# A nanobody against RimM, substitution by substitution

The nanobody covers a patch of the ribosome maturation factor RimM from Eubacterium where beta strands meet neighbouring loops. The surface mixes hydrophobic side chains with charged and polar ones.

Target sequence: MREHLTGKRSPEHAGDMVELGKVTAAVGLRGEVRVFRYSGTKSTFENRSTILVAGKSYPLEHVRYQKNMAVLKLGGVDDRTAAEHLRGAVVEMPADELPELDDGSFYIRDLLGMTVLNEEDGKVMGSLSNVLTDRAQDIYVVRLADGREIMVPAVKEFIRSIDGEKREIRVTLIEGMME

Starting nanobody: EVQLVESGGGLVQAGDSLRLSCTASGRTSGIFAAAWFRQAPGKEREFVSVILLLAGYTDYADSVRGRFSISADSAKNTVYLQMNSLKPEDTAVYYCAVTRSMIVSLLRRPEGYQHWGQGTQVTVSS

Folding the sequences together gives this model.
Amino acid sequence: MREHLTGKRSPEHAGDMVELGKVTAAVGLRGEVRVFRYSGTKSTFENRSTILVAGKSYPLEHVRYQKNMAVLKLGGVDDRTAAEHLRGAVVEMPADELPELDDGSFYIRDLLGMTVLNEEDGKVMGSLSNVLTDRAQDIYVVRLADGREIMVPAVKEFIRSIDGEKREIRVTLIEGMME
Amino acid sequence: EVQLVESGGGLVQAGDSLRLSCTASGRTSGIFAAAWFRQAPGKEREFVSVILLLAGYTDYADSVRGRFSISADSAKNTVYLQMNSLKPEDTAVYYCAVTRSMIVSLLRRPEGYQHWGQGTQVTVSS
């Protein structure tokens, strides 16, 4: 069974930008910023020479990780005051610069629009309309044929397989969940 | 069967805070979401807040957004509603409810919930 890797897309941009996280704090005295990482973004910071913060491109000089956070050193942001001015800023990159993923992993942007099928009877339920990544567990939002939406936690109990070539997600539901 | 017991209500003054608790017992497996509703005298029950227990997603009625916070402690089978900056308009009986349904449109509606507590009174004086 393939595993998946998710990241949060950036819906406010008129094109090809992907939101990787948001600055939460200044760190230390030398201008580092702490960034809350959206799910699936760890590998996207590696080997980058630049990154966008608040829409401005900065050299990315160093990245280190603290649990669900990344600490970035940005070129030109050299003291705590400068780093504090970036609090709340969106961290993003061009979508066409996303690294290719290993087998079994997907970016959120590539999951959206996939057909969702009921594993038990093989029938189409609807399509994946959103992935929510704000807490401990990602949630797949599925838009049903009748226009209703359901929220499916992205755990093995519910998400049985993801087929990137067919663009299909198979889910199992427990009695009562669609009532 | 699922049994829900609310606690933490009381009489407070405008601007005060209260924390409500809802503890579940019995057949709690498969519960997808827990919510708080409230009902003032002569009015229909209205949605306050919801949390999805497996994923931590939360939502709030516009009238309480920014003032109330819902949370859960799975080890204690307990859901909390932290109510800050209380107003006289928040006076109501507060009910805890749970559902197994994943349907988004039902999460804010009483009809989406099959198990309810008995309610706890919150009274906010000016």

All structures and binding effects described here are computed predictions, not laboratory measurements. Numbering runs sequentially along each chain, without an antibody scheme.

The binder initially touches the target through F32 in its CDR1 loop, L52, L54, A55 and Y57 in CDR2, and M102, I103 and V104 in CDR3. Each candidate is made from, and compared with, the parent sequence, meaning the best design so far.

## V104->P + Q114->E

What happens when CDR3 takes a proline and a glutamate?

Prediction: The modelled interaction gets far weaker. Binder V104 forms a backbone hydrogen bond with target E149 and rests against E149, I150 and M151, while binder Q114 has no steady contact. The candidate cannot be placed reliably. Proline's missing amide hydrogen is a plausible cause, though this pair does not isolate it.

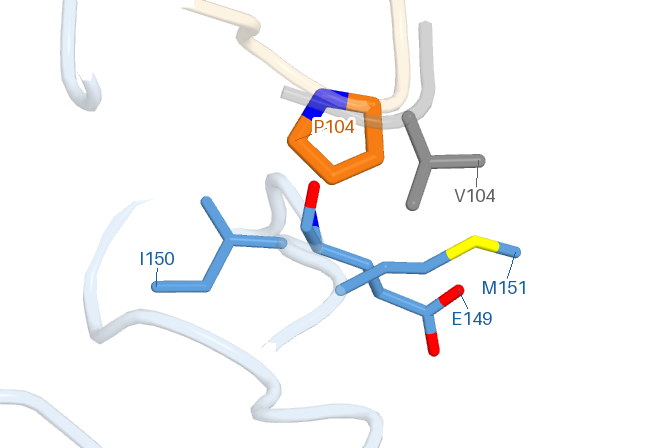
V104->P overlaid on the parent's pose, with the old side chain gray, the new one orange and target E149, I150 and M151 blue. In every panel, a dashed line is a polar contact in that particular model; the description keeps to bonds found in a majority of the models.

## L54->V

How does a shorter side chain fare at binder position 54?

Prediction: The modelled interaction stays about the same, and the parent sequence is kept. Leucine touches target P153 and F158, whereas valine reaches only P153. Binder M102 also loses its packing against target M151 and V152, at little apparent cost.

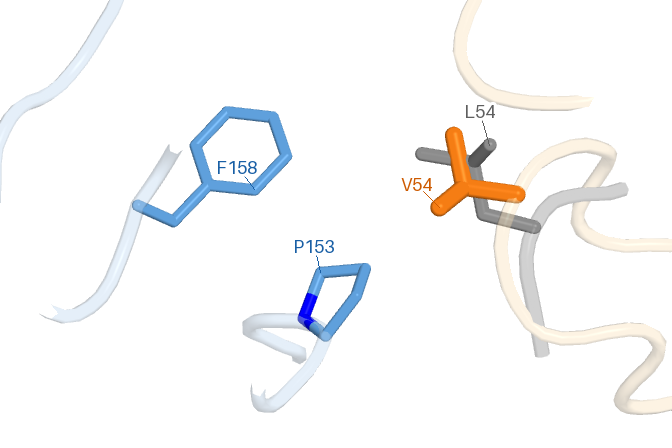
L54->V beside target P153 and F158.

## Y57->N + S101->D

What do asparagine in CDR2 and aspartate in CDR3 do together?

Prediction: They make the modelled interaction much weaker. Binder Y57 lies against target L132, I139 and M151, and binder S101 grazes G176, M177 and E179. No dependable pose remains afterwards. Lost hydrophobic packing or repulsion from target E179 could be responsible.

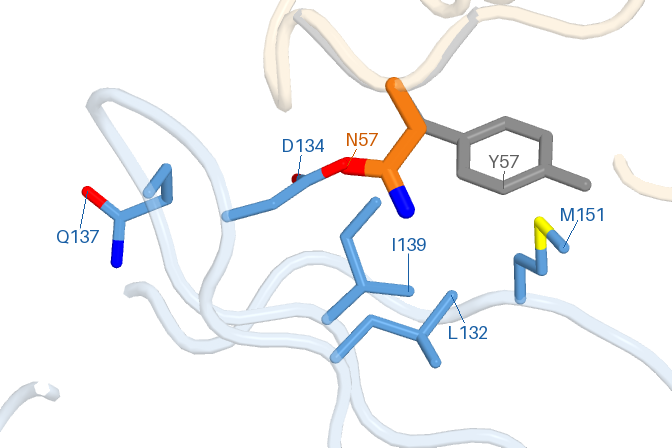
Y57->N overlaid on the parent's pose, near target L132, I139 and M151.

## V104->P

What does the proline do alone?

Prediction: Again the modelled interaction is far weaker, so this substitution suffices without Q114->E. The binder's placement becomes uncertain. Proline cannot donate a backbone hydrogen bond and restricts the chain's shape, which probably disrupts the pairing valine makes with target E149.

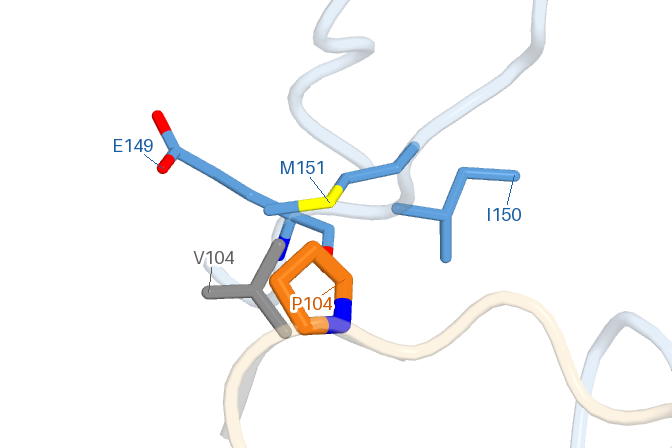
V104->P beside target E149, I150 and M151.

## R100->W + V104->I

What follows from tryptophan and isoleucine in CDR3?

Prediction: The strength of the modelled interaction is essentially unchanged, and neither substitution is kept. Tryptophan, like arginine, only brushes target G176 and M177. Isoleucine preserves valine's backbone bond and packing partners. Elsewhere, packing lapses between binder L54 and target P153, and between binder M102 and target M151.

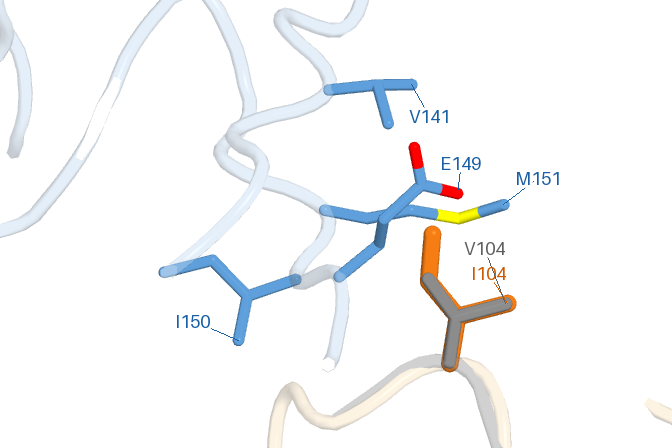
V104->I among target V141, E149, I150 and M151.

## A55->H

What if histidine replaces alanine at binder position 55?

Prediction: A much weaker modelled interaction results. Alanine sits against target Q137 and I139, and with histidine the binder has no trustworthy placement. There may be too little room here for a polar ring.

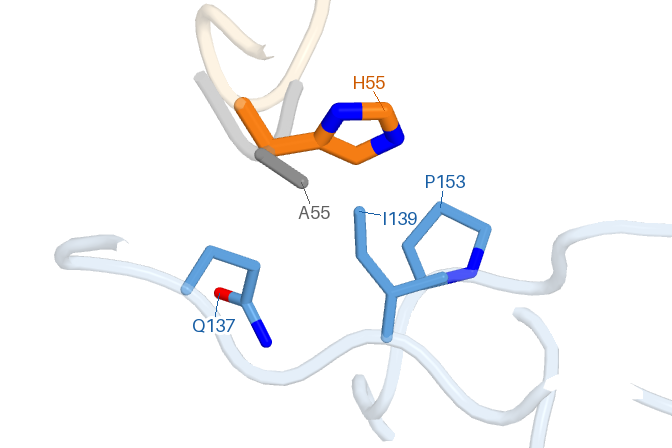
A55->H beside target Q137, I139 and P153.

## L54->Q + Y57->L

How does CDR2 respond to glutamine and leucine?

Prediction: The modelled interaction gets weaker. In the parent sequence, L54 meets target P153 and F158, and Y57 covers target L132, I139 and M151. The candidate's pose is too uncertain to assign contacts. Added polarity at 54 or shorter reach at 57 might suit these hydrophobic partners poorly.

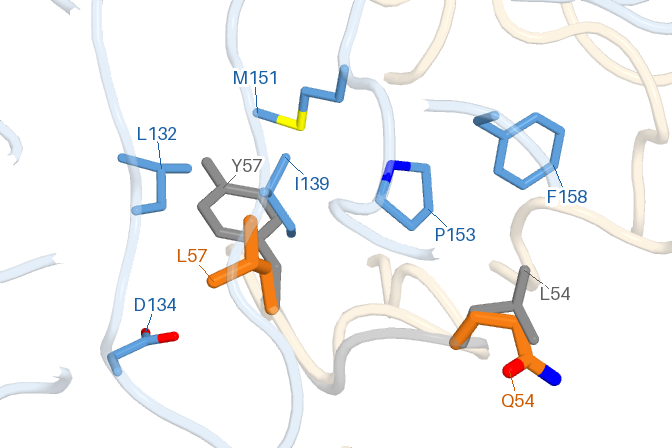
L54->Q + Y57->L overlaid on the parent's pose, near target L132, I139, M151, P153 and F158.

## L52->N + Y57->R

What about asparagine and arginine in the same loop?

Prediction: This pair weakens the modelled interaction sharply. Binder L52 and Y57 both lean on target M151, and no clear pose emerges once they are replaced. Polar and charged groups are probably poor cover for methionine, although their separate effects are unknown.

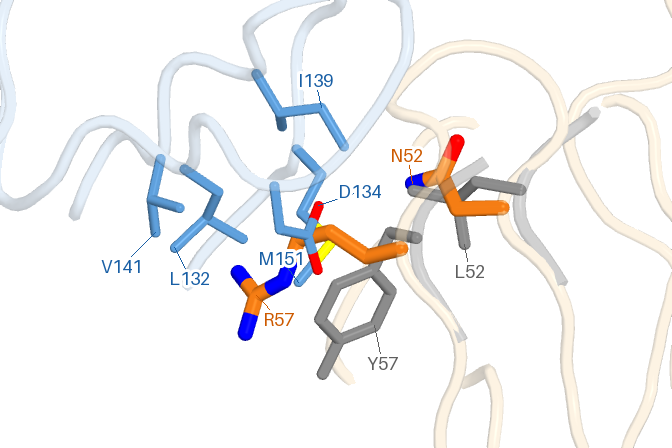
L52->N + Y57->R overlaid on the parent's pose, near target L132, I139, V141 and M151.

## L54->M + V104->I

What happens when isoleucine at 104 is paired with methionine at 54?

Prediction: The modelled interaction gets stronger, and this candidate becomes the parent sequence. Binder M54 touches target F158 but gives up leucine's contact with P153. Binder I104 retains the backbone bond to target E149 and the packing along E149, I150 and M151. These contacts do not explain the gain, and neither substitution can be credited alone.

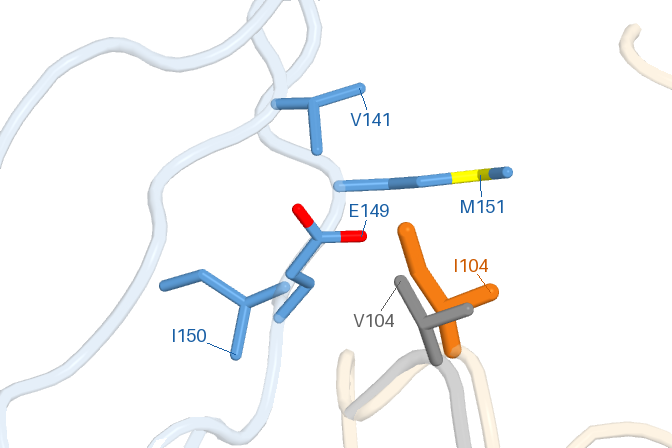
V104->I beside target V141, E149, I150 and M151.

## Y57->F + S101->F

How do phenylalanines fare at binder positions 57 and 101?

Prediction: The modelled interaction becomes far weaker. In the parent sequence, Y57 now contacts target I139 and M151, while S101 skims target G176, M177 and E179. The candidate has no reliable pose. Either the missing hydroxyl at 57 or crowding at 101 could account for this.

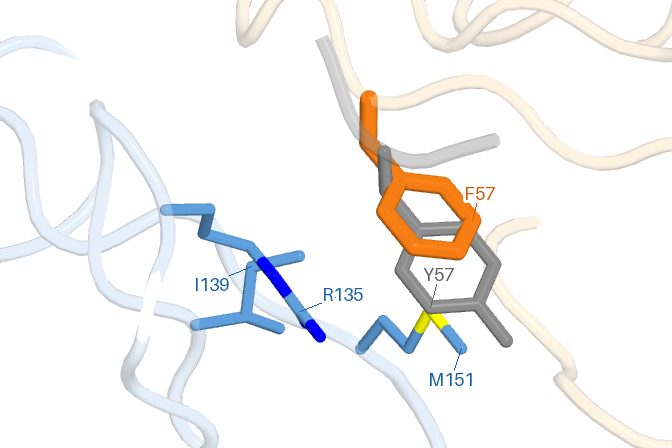
Y57->F beside target R135, I139 and M151.

## M102->V

What does exchanging this CDR3 methionine for valine do?

Prediction: It leaves the modelled interaction weaker. Valine keeps the backbone hydrogen bonds to target M151 and M177 and still touches I150 and M177, but loses packing against M151, V152 and F158. Binder I103 also parts from target E179. Methionine's length seems to fill a space that valine cannot.

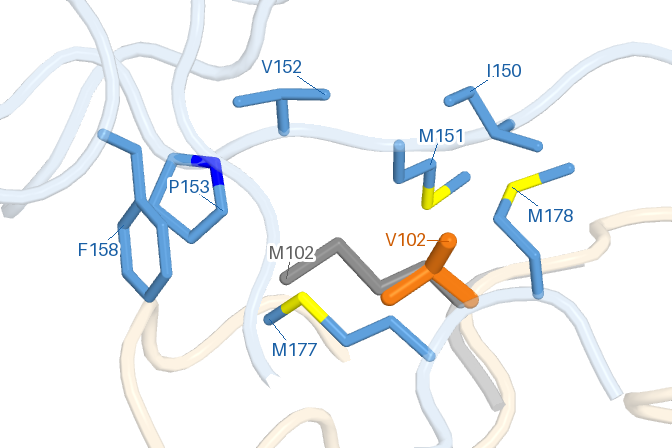
M102->V among target I150, M151, V152, F158 and M177.

## M54->Y + R100->K

What comes of tyrosine at 54 with lysine at 100?

Prediction: The result is a stronger modelled interaction, and both substitutions join the parent sequence. Tyrosine spans target P153 and F158, where methionine meets only F158. Lysine trades arginine's packing on target G176 for glancing contact with E175, G176 and M177, and binder F32 gains target M177. Broader cover from the aromatic ring may help, but its share is not isolated.

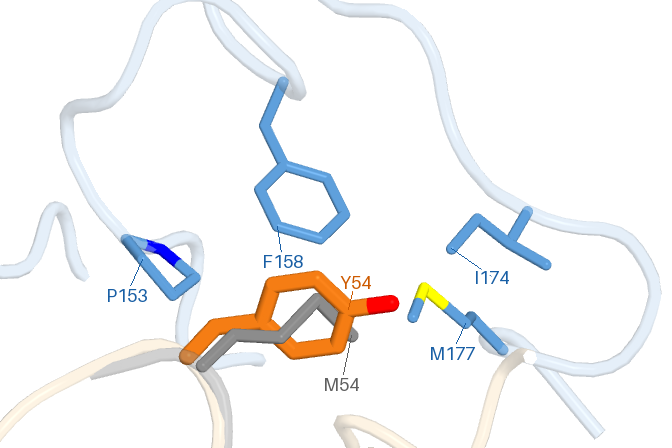
M54->Y near target P153, F158, I174 and M177.

## L107->F

What if leucine becomes phenylalanine further along CDR3?

Prediction: The modelled interaction grows stronger, so F107 is carried forward. Leucine has no steady target contact, and phenylalanine only grazes target M151. Meanwhile binder F32 loses target M151, and binder Y57 loses a contact it has with target R135 in the parent. The contacts offer no clear reason for the improvement.

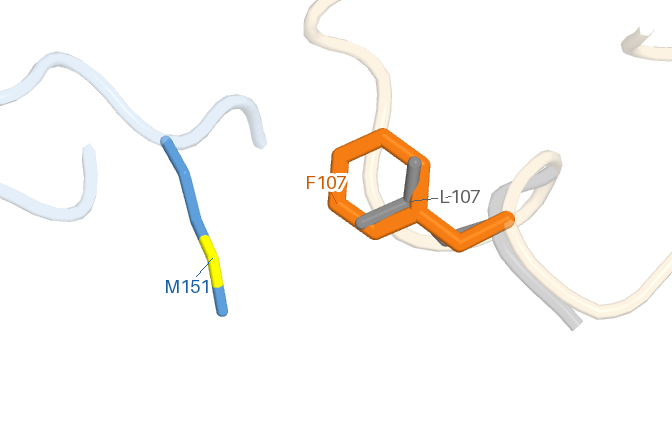
L107->F beside target M151.

## Y57->T

How does threonine do at binder position 57, with nothing else changed?

Prediction: The modelled interaction is much weaker. Threonine still touches target I139 but loses tyrosine's contact with M151. This single substitution suggests that the tyrosine's reach matters, though it leaves the role of its hydroxyl open.

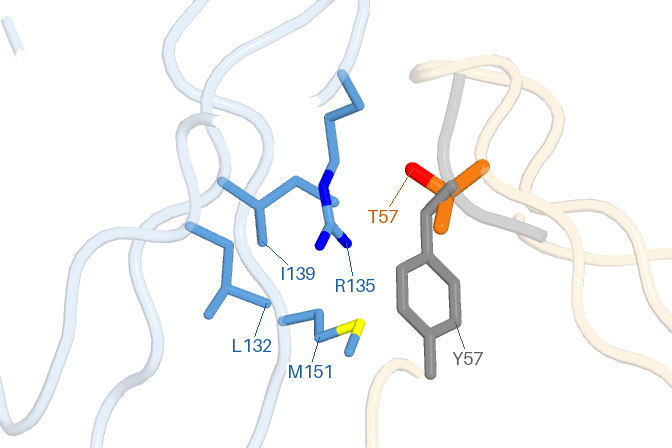
Y57->T near target L132, R135, I139 and M151.

## I103->T + I104->H

What happens when the adjacent CDR3 isoleucines become threonine and histidine?

Prediction: Together they make the modelled interaction weaker. Binder position 103 keeps target R148 but loses I150, M178 and E179. Position 104 retains its backbone bond to target E149, yet packs only against M151, no longer E149 or I150. New contacts from binder Y57 to target R135 and binder F107 to target M151 apparently fail to offset the lost packing.

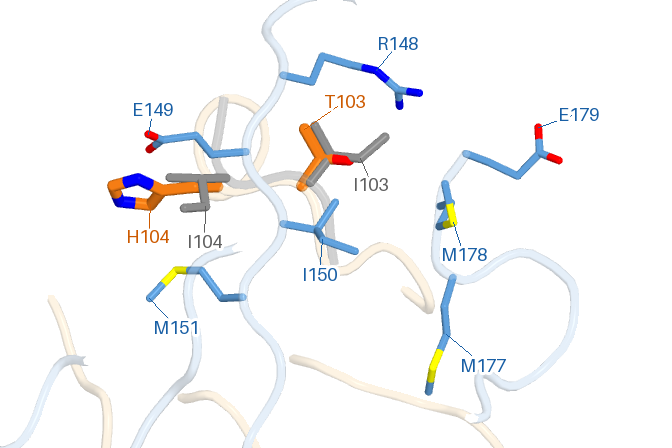
I103->T + I104->H beside target R148, E149, I150, M151, M178 and E179.

## The final design

Which design comes out best?

It carries L54->Y + R100->K + V104->I + L107->F. Its modelled interaction is far stronger than the starting nanobody's, and its interface is predicted with confidence.

Final sequence: EVQLVESGGGLVQAGDSLRLSCTASGRTSGIFAAAWFRQAPGKEREFVSVILLYAGYTDYADSVRGRFSISADSAKNTVYLQMNSLKPEDTAVYYCAVTKSMIISLFRRPEGYQHWGQGTQVTVSS

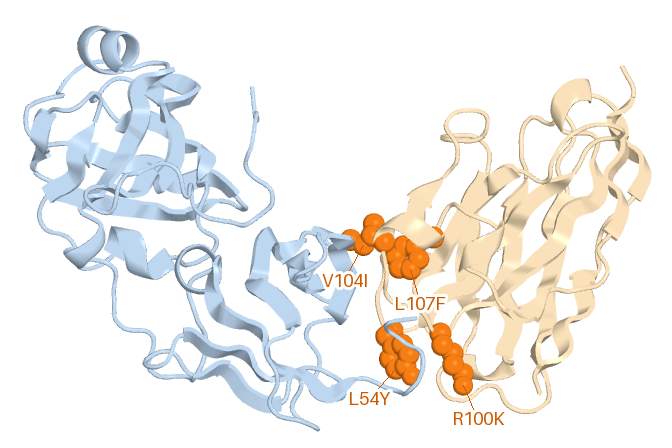
The whole final complex, with the target pale blue, the binder pale orange and side chains that differ from the start as orange spheres.

## What does this target want from a binder?

The predictions favor a CDR3 that pairs backbone to backbone with the target, binder 102 with M151 and M177 and binder 104 with E149, supported by hydrophobic side chains. These are a long methionine at 102 and isoleucines at 103 and 104, with valine also serviceable at 104. The hydrogen bonds alone appear insufficient, since candidates that keep them but lose packing at these positions are predicted to bind more weakly.

In CDR2, the favored arrangement has L52 and Y57 over target M151, a small A55 against target I139, and a large side chain such as tyrosine at 54 over target P153 and F158, although gains at 54 come only in paired substitutions. Binder F32 adds cover on target P153 and M177, and phenylalanine is preferred to leucine at binder position 107.

The predictions argue against proline at 104, histidine at 55, valine at 102 and, less directly, polar replacements for the hydrophobic contact residues. They also favor leaving binder Y57 in place, as every candidate that replaces it has a weaker modelled interaction.